Student: The target is a eukaryotic protein containing a 2-oxoacid dehydrogenase acyltransferase catalytic domain: MKLREDLNSFGKSSKAGDYKLSLNDFIIKAAGLALRAVPEVNSSWRGDSIRRYNSVHINVAVNTSKGLLTPIVKDVDKIGLKGISMSVKEKAARAVEGKSTMEDLQSGTFTISNLGMFGISQFAAVINPPQAAILAVGTTKRVPTIIDGKVEASNILSVTLSADHRVVDGAVGAQWLQVFKDLLENPIKFLL

The starting binder is a nanobody: QVQLQESGGGLVQAGGSLRLSCAASGTISSFYLMGWYRQAPGKERELVAGILSNGNPLYADSVKSRFTISRDNAKNTVYLQMNSLKPEDTAVYYCAASRGLNFLYAYWGQGTQVTVSS

Modelled complex:
Amino acid sequence: MKLREDLNSFGKSSKAGDYKLSLNDFIIKAAGLALRAVPEVNSSWRGDSIRRYNSVHINVAVNTSKGLLTPIVKDVDKIGLKGISMSVKEKAARAVEGKSTMEDLQSGTFTISNLGMFGISQFAAVINPPQAAILAVGTTKRVPTIIDGKVEASNILSVTLSADHRVVDGAVGAQWLQVFKDLLENPIKFLL
Amino acid sequence: QVQLQESGGGLVQAGGSLRLSCAASGTISSFYLMGWYRQAPGKERELVAGILSNGNPLYADSVKSRFTISRDNAKNTVYLQMNSLKPEDTAVYYCAASRGLNFLYAYWGQGTQVTVSS
Repeated sequence: MKLREDLNSFGKSSKAGDYKLSLNDFIIKAAGLALRAVPEVNSSWRGDSIRRYNSVHINVAVNTSKGLLTPIVKDVDKIGLKGISMSVKEKAARAVEGKSTMEDLQSGTFTISNLGMFGISQFAAVINPPQAAILAVGTTKRVPTIIDGKVEASNILSVTLSADHRVVDGAVGAQWLQVFKDLLENPIKFLL
Repeated sequence: QVQLQESGGGLVQAGGSLRLSCAASGTISSFYLMGWYRQAPGKERELVAGILSNGNPLYADSVKSRFTISRDNAKNTVYLQMNSLKPEDTAVYYCAASRGLNFLYAYWGQGTQVTVSS
């Protein structure tokens, strides 16, 4: 099942401290926490049974001019935004230098496909078995909205969850998206 | 459309050797990463070895020093030389090939059985 969720706003790059965080770092963290909260999505179909993963490892699929980069961010539910950002950068750098490790080659439990840098506003991504689900992330758009009877500009991000219905039914998928949306729109909750 | 064909599996006595090969055919002319997974009965599929297009090999700790991975980029073929085989190496061995930096969107073979008797 593909579930589409328009986000009303998203966080800007944080300037707190001596490093910069991107929207992608917030998306990865929110997805990881949502997988912990709705663990049915963090699963696979084994042909006759469902496996639920104990860890939250997210592959972030990004197309580049040099090919598909799919760095894995391990233990997303347990590490902070800085750790997520550094993990993506370090694995990409090792790959460019031909120094990938066995850990870098592992598949995660869930995938985020982010095509926002290519201007694509929404899309549905193909699930990579044995993972049960994948999140497609489009580009951010600034659109007029009505808040308390006034027209105001809002930043809207469209996401689509694709899920294997043998593992994840529509109600479970919707629950996951609601948790993801709440976390992404209220990022102070990452600190709790 | 890409197809992967494994060969070289079979029955071998402990301490023996086998050489697996896997040829990729189809519309994709090169892969950044090729490698081998295995799945023993009742166990999770695990990565055994990988090899980058530049020839840099990677091994799981359980097979390091006993297995050697190599590739022929002109033939889109990957090889796994398995020496000093143990009964715990018994599994179905799967070939994988990817244009990416890991096997997330890999193409997969059908698998070849390796059985190591004691």

Where do they meet?

Tutor: The structures and binding changes here are all computed, and none is confirmed by measurement. Numbering runs sequentially along each chain. The binder's CDR3 lies against target N59, L69, T70, A95, L105 and N128. Binder L33, L47 and L58 gather around the target's helical L105, and framework E44 forms a salt bridge with target R51.

Student: What would you expect from Y105L in the binder?

Tutor: Expect weaker binding, likely. In CDR3, Y105 rests against target T70 and N128, whereas leucine only grazes N128. Being shorter and lacking a polar tip, it may be a poor partner for these polar residues. The starting design remains the running best.

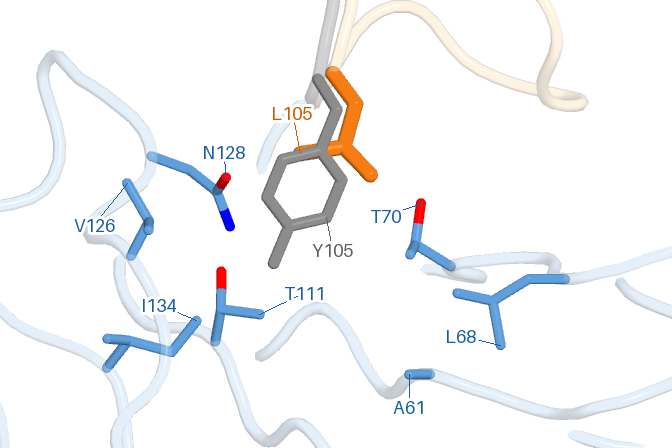
Y105L near target T70 and N128, with the old side chain gray, the new one orange and target residues blue. Only one of the repeated predictions is pictured each time, with dashes for its possible hydrogen bonds; the text counts only contacts that most of the models share.

Student: How would you characterise the effect of L33R/L104F?

Tutor: Very unfavourable: predicted binding suffers greatly. CDR1's L33 touches target L105, while CDR3's L104 fits against target N59, T70 and N128. The variant has no reliable pose. A charge beside a hydrophobic residue and a bulkier ring are both plausible causes, and neither edit is kept.

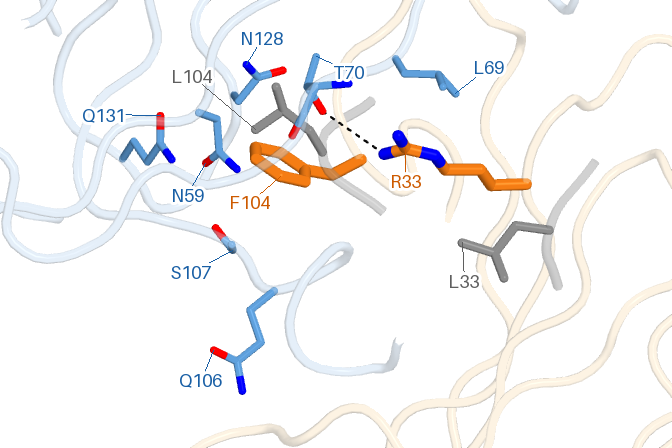
L33R/L104F, with target residues including N59, T70 and N128.

Student: What's the verdict on L33F?

Tutor: Unfavourable, with much weaker predicted binding. Phenylalanine still meets target L105, and new contacts appear, including a hydrogen bond from binder Y37 to that residue's backbone. However, binder N102 loses its hydrogen bonds to target T70, and binder L58 leaves target T101. The larger ring may be displacing its neighbours, so L33 stays.

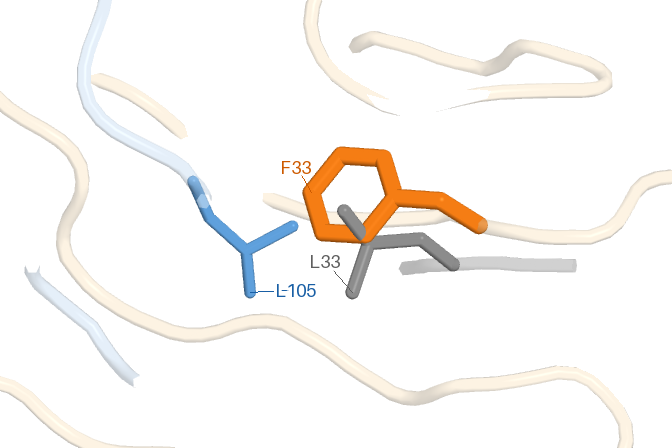
L33F beside target L105.

Student: Tighter or looser binding after L33F/L104F?

Tutor: Far looser, by prediction. Rings replace the leucine facing target L105 and the one facing target N59, T70 and N128, and the binder cannot be placed with confidence. L33F is already damaging alone, and adding L104F does not rescue it.

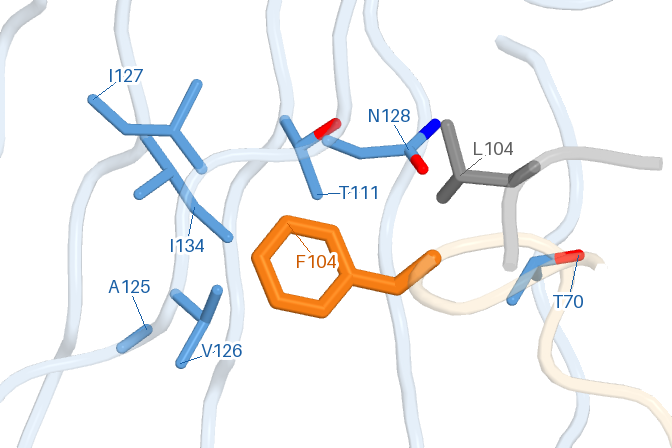
L104F laid onto the earlier design's pose, near target T70, T111 and N128.

Student: Is binding lower or higher after Y32A/N54S?

Tutor: Higher, as modelled, and this becomes the running best. CDR1's Y32 gives up a hydrogen bond to the backbone of target A95, and CDR2's N54 gives up a glancing contact with target G98. Neither smaller replacement touches the target steadily. Binder L52 also leaves target G98, and binder Y105 leaves target T70.

In exchange, CDR3's F103 settles against target L105 and forms a backbone-to-backbone hydrogen bond with it. Trimming side chains may let CDR3 seat better, though neither edit can be credited alone.

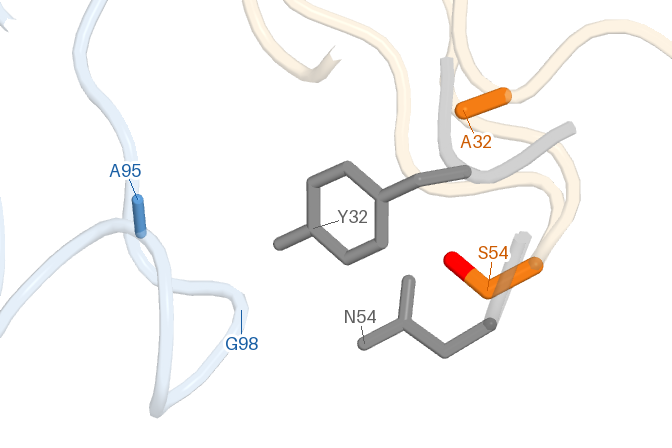
Y32A/N54S, with target A95 and G98.

Student: Is F103Y/Y105K an improvement over the running best?

Tutor: No, it's predicted to be a large step backward. In the running best, F103 lies against target L105, and Y105 touches and hydrogen-bonds to target N128. The edits add a hydroxyl at a hydrophobic contact and a charge at a neutral polar one. Either could hurt, but no dependable pose shows how.

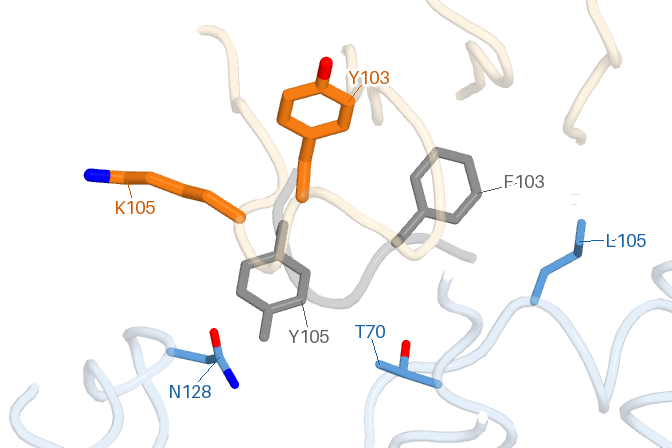
F103Y/Y105K laid onto the earlier design's pose, with target T70, L105 and N128.

Student: What would you expect if G50Y were applied?

Tutor: Expect much weaker binding. G50 in CDR2 only brushes target L105, and the tyrosine variant finds no convincing placement. Glycine has no side chain, so a large ring probably crowds this spot. A position that makes little contact does not necessarily have room to spare.

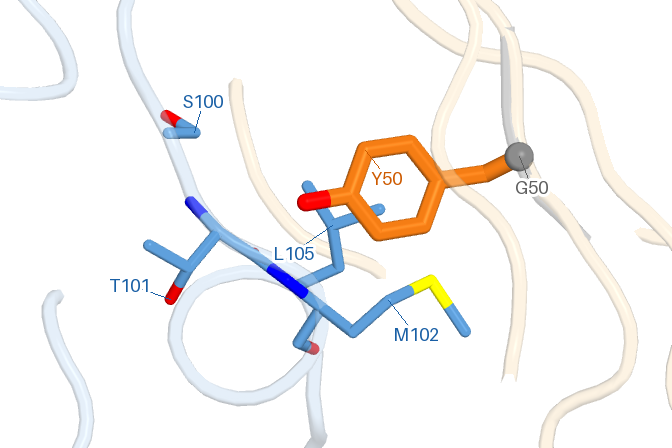
G50Y laid onto the earlier design's pose, near target T101, M102 and L105.

Student: How would you characterise L58F/N102F?

Tutor: Unfavourable: computed binding suffers badly. CDR2's L58 covers target T101, M102 and L105. CDR3's N102 hydrogen-bonds to both the backbone and side chain of target T70. The new contacts are uncertain, but a phenylalanine side chain cannot make those bonds. Extra bulk at position 58 may contribute too.

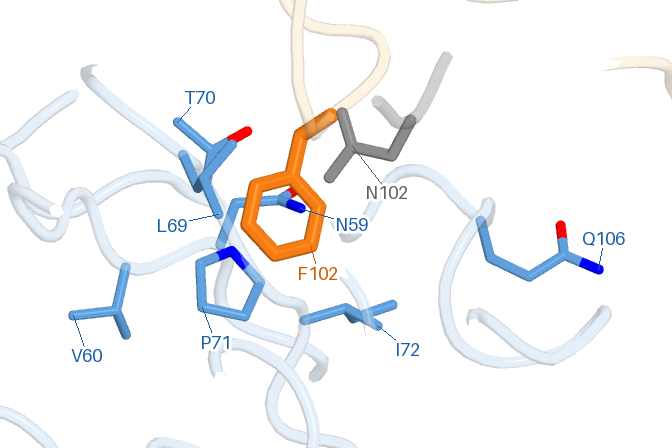
N102F laid onto the earlier design's pose, near target L69, T70 and P71.

Student: What's the verdict on N56L/N102M?

Tutor: Unfavourable, with far weaker binding expected. CDR2's N56 hydrogen-bonds to the backbone of target G98, and N102 holds target T70. Both amides become hydrophobic side chains, and no trustworthy pose emerges. Leaving the target's polar groups without partners is a likely cost, though each edit's share is unknown.

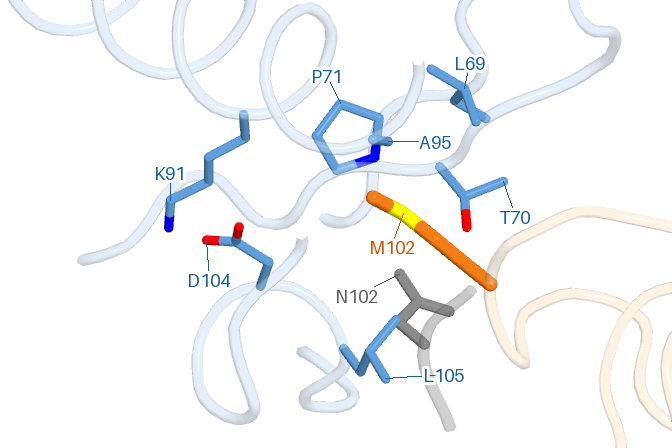
N102M, with target residues including T70, D104 and L105.

Student: Tighter or looser after L104F/Y105F?

Tutor: Much looser, the predictions say. Binder position 104 grows beside target N59, T70 and N128, while position 105 loses the hydroxyl that lets its side chain hydrogen-bond to N128. With the pose unresolved, crowding and lost polarity remain only possible explanations.

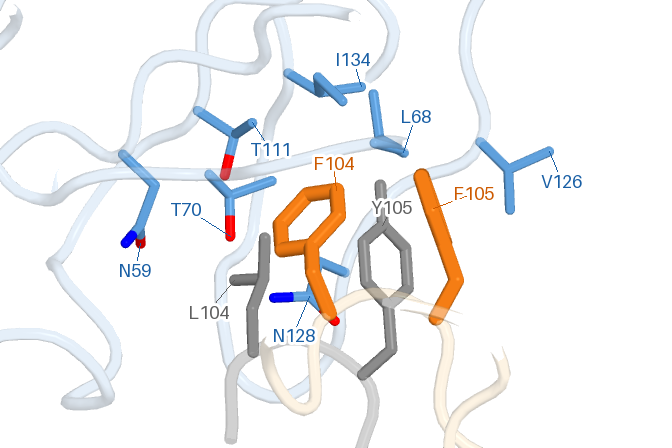
L104F/Y105F near target N59, T70 and N128.

Student: Is binding lower or higher after L33N/L104P?

Tutor: Far lower, as computed. Asparagine offers a polar group where binder L33 meets target L105. Proline constrains the CDR3 backbone and lacks leucine's reach toward target N59, T70 and N128. Either might undermine the fit, but the variant's contacts cannot be read reliably.

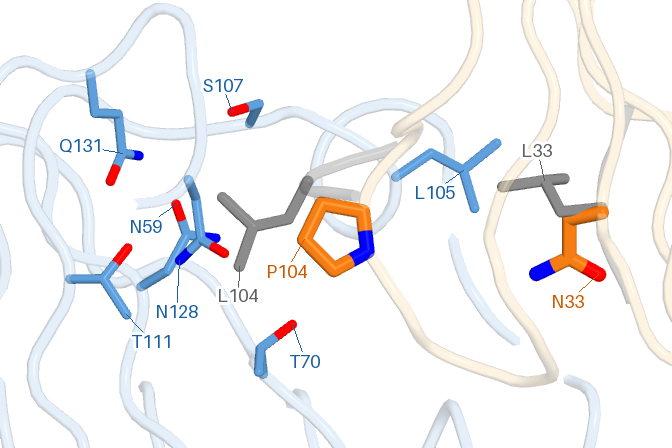
L33N/L104P laid onto the earlier design's pose, with target N59, T70, L105 and N128.

Student: Is L104F alone an improvement over the running best?

Tutor: No, it's a large step backward in predicted binding. The ring keeps target T70 and N128, loses N59, and reaches T111 and I134. The pose shifts, and although binder N102 gains packing against target T70, binder L58 leaves target M102. Binder F103 also loses both its packing and its backbone bond with target L105.

The ring apparently fits only by moving the binder, so touching more residues locally can cost the interface overall. L104 stays.

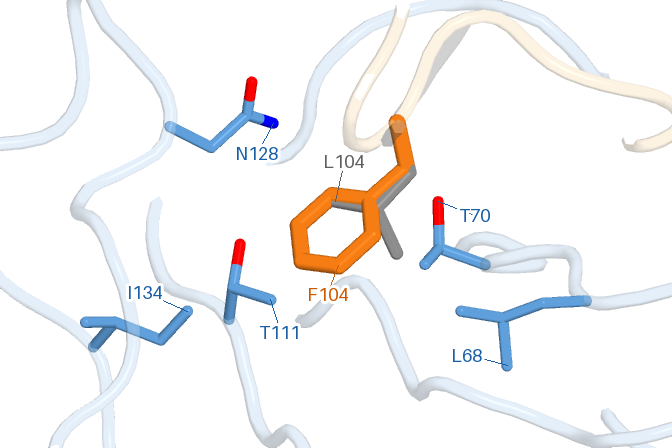
L104F near target T70, T111, N128 and I134, with the old binder laid onto the new pose.

Student: What would you expect from Y59F/F103W?

Tutor: Expect binding to weaken sharply. CDR2's Y59 only skims target M102, whereas F103 engages target L105 through packing and a backbone bond. Tryptophan may be too large to preserve that arrangement. There is no credible pose to check, however, and the lost hydroxyl at position 59 could also matter.

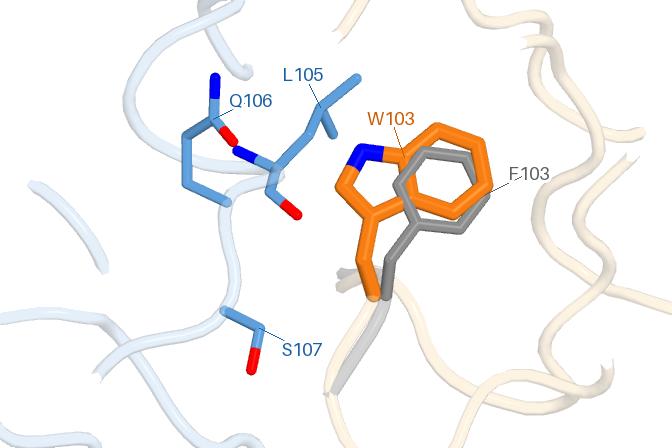
F103W laid onto the earlier design's pose, with target L105, Q106 and S107.

Student: How would you characterise N102L/F103Y?

Tutor: Strongly unfavourable: modelled binding suffers. Leucine is close to asparagine in size but cannot reproduce its side-chain hydrogen bonds with target T70, and tyrosine adds polarity near target L105. The binder's placement is uncertain, so the two effects cannot be separated.

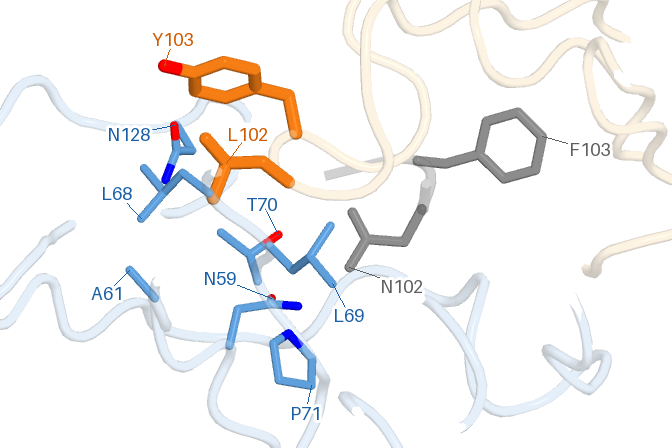
N102L/F103Y laid onto the earlier design's pose, near target L69, T70 and P71.

Student: What's the verdict on N102H/Y105F?

Tutor: Unfavourable, with much weaker computed binding. Histidine keeps the hydrogen bonds to target T70 and adds others to the backbones of target D104, L105 and Q106. Binder F105 lies against target L68, T70, N128 and I134, bonding to N128 through its own backbone.

These local gains do not explain the result. A possible clue is that binder F103 again loses its packing and backbone bond with target L105. The running best still carries only Y32A/N54S.

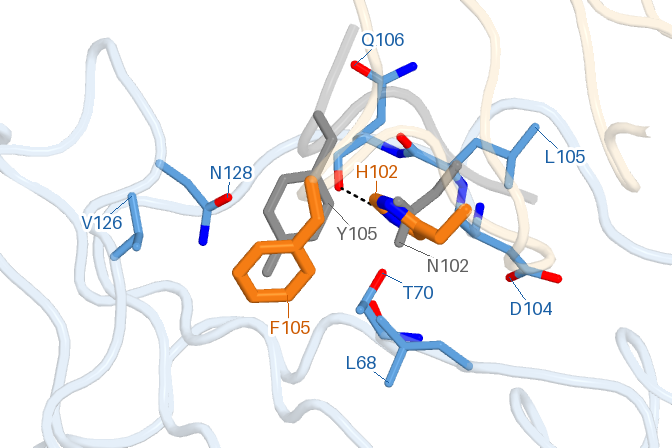
N102H/Y105F, with target residues including T70, D104, L105 and N128.

Student: Tighter or looser after Y105Q?

Tutor: Tighter, by prediction, so the edit joins the running best. Like tyrosine, glutamine touches and hydrogen-bonds to target N128, so the contacts alone do not explain the gain. Perhaps a slimmer, flexible amide serves that polar partner more comfortably. That would also fit the poorer result with leucine, whose side chain cannot hydrogen-bond.

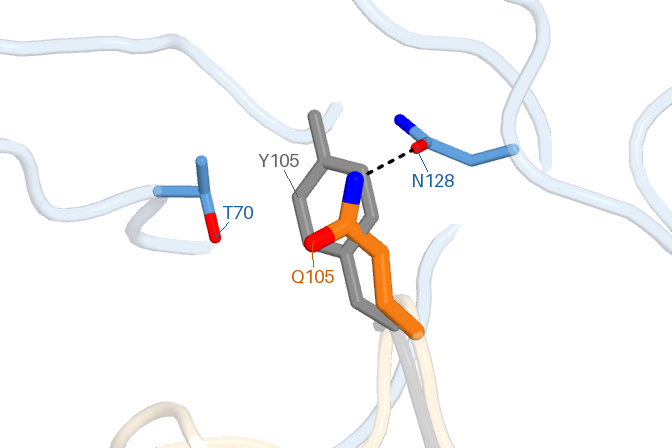
Y105Q beside target T70 and N128.

Student: Which design comes out best overall?

Tutor: The one carrying Y32A/N54S/Y105Q. It is predicted to bind better than the start, with moderate confidence in its modelled interface. Its sequence is: QVQLQESGGGLVQAGGSLRLSCAASGTISSFALMGWYRQAPGKERELVAGILSSGNPLYADSVKSRFTISRDNAKNTVYLQMNSLKPEDTAVYYCAASRGLNFLQAYWGQGTQVTVSS

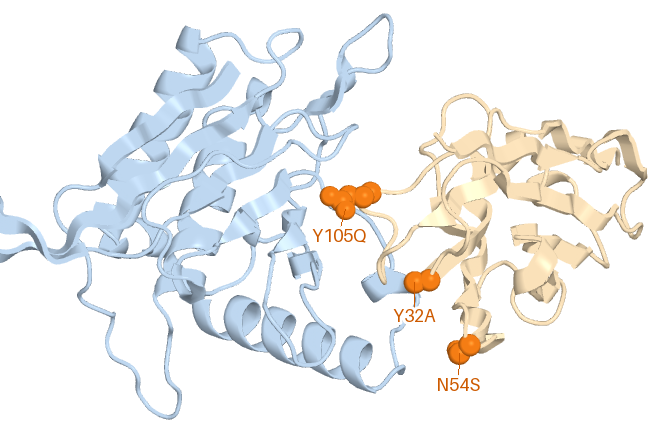
The whole final complex, with the target pale blue, the binder pale orange and the side chains changed by Y32A/N54S/Y105Q as orange spheres.

Student: So what does this target want from a binder?

Tutor: The predictions favour a hydrophobic cluster around target M102 and L105, made by binder L33, L47, L58 and F103, with F103 also bonding backbone to backbone. In CDR3, they favour L101 against target L69 and A95, asparagine at 102 to hydrogen-bond with target T70, and leucine at 104 against target N59, T70 and N128. Position 105 does best with glutamine, a neutral polar partner for target N128. Binder E44 supplies the salt bridge to target R51, and the smaller side chains at binder positions 32 and 54 are favoured as a pair.

The clearest things to avoid in the binder are phenylalanine at 33 or 104, tyrosine at 50 and leucine at 105, each unfavourable alone. Every replacement of N102 or F103 also fares badly, though always alongside another edit. Overall, the predictions favour preserving the hydrogen bonds to target T70 and L105 over adding bulk to reach more of the surface.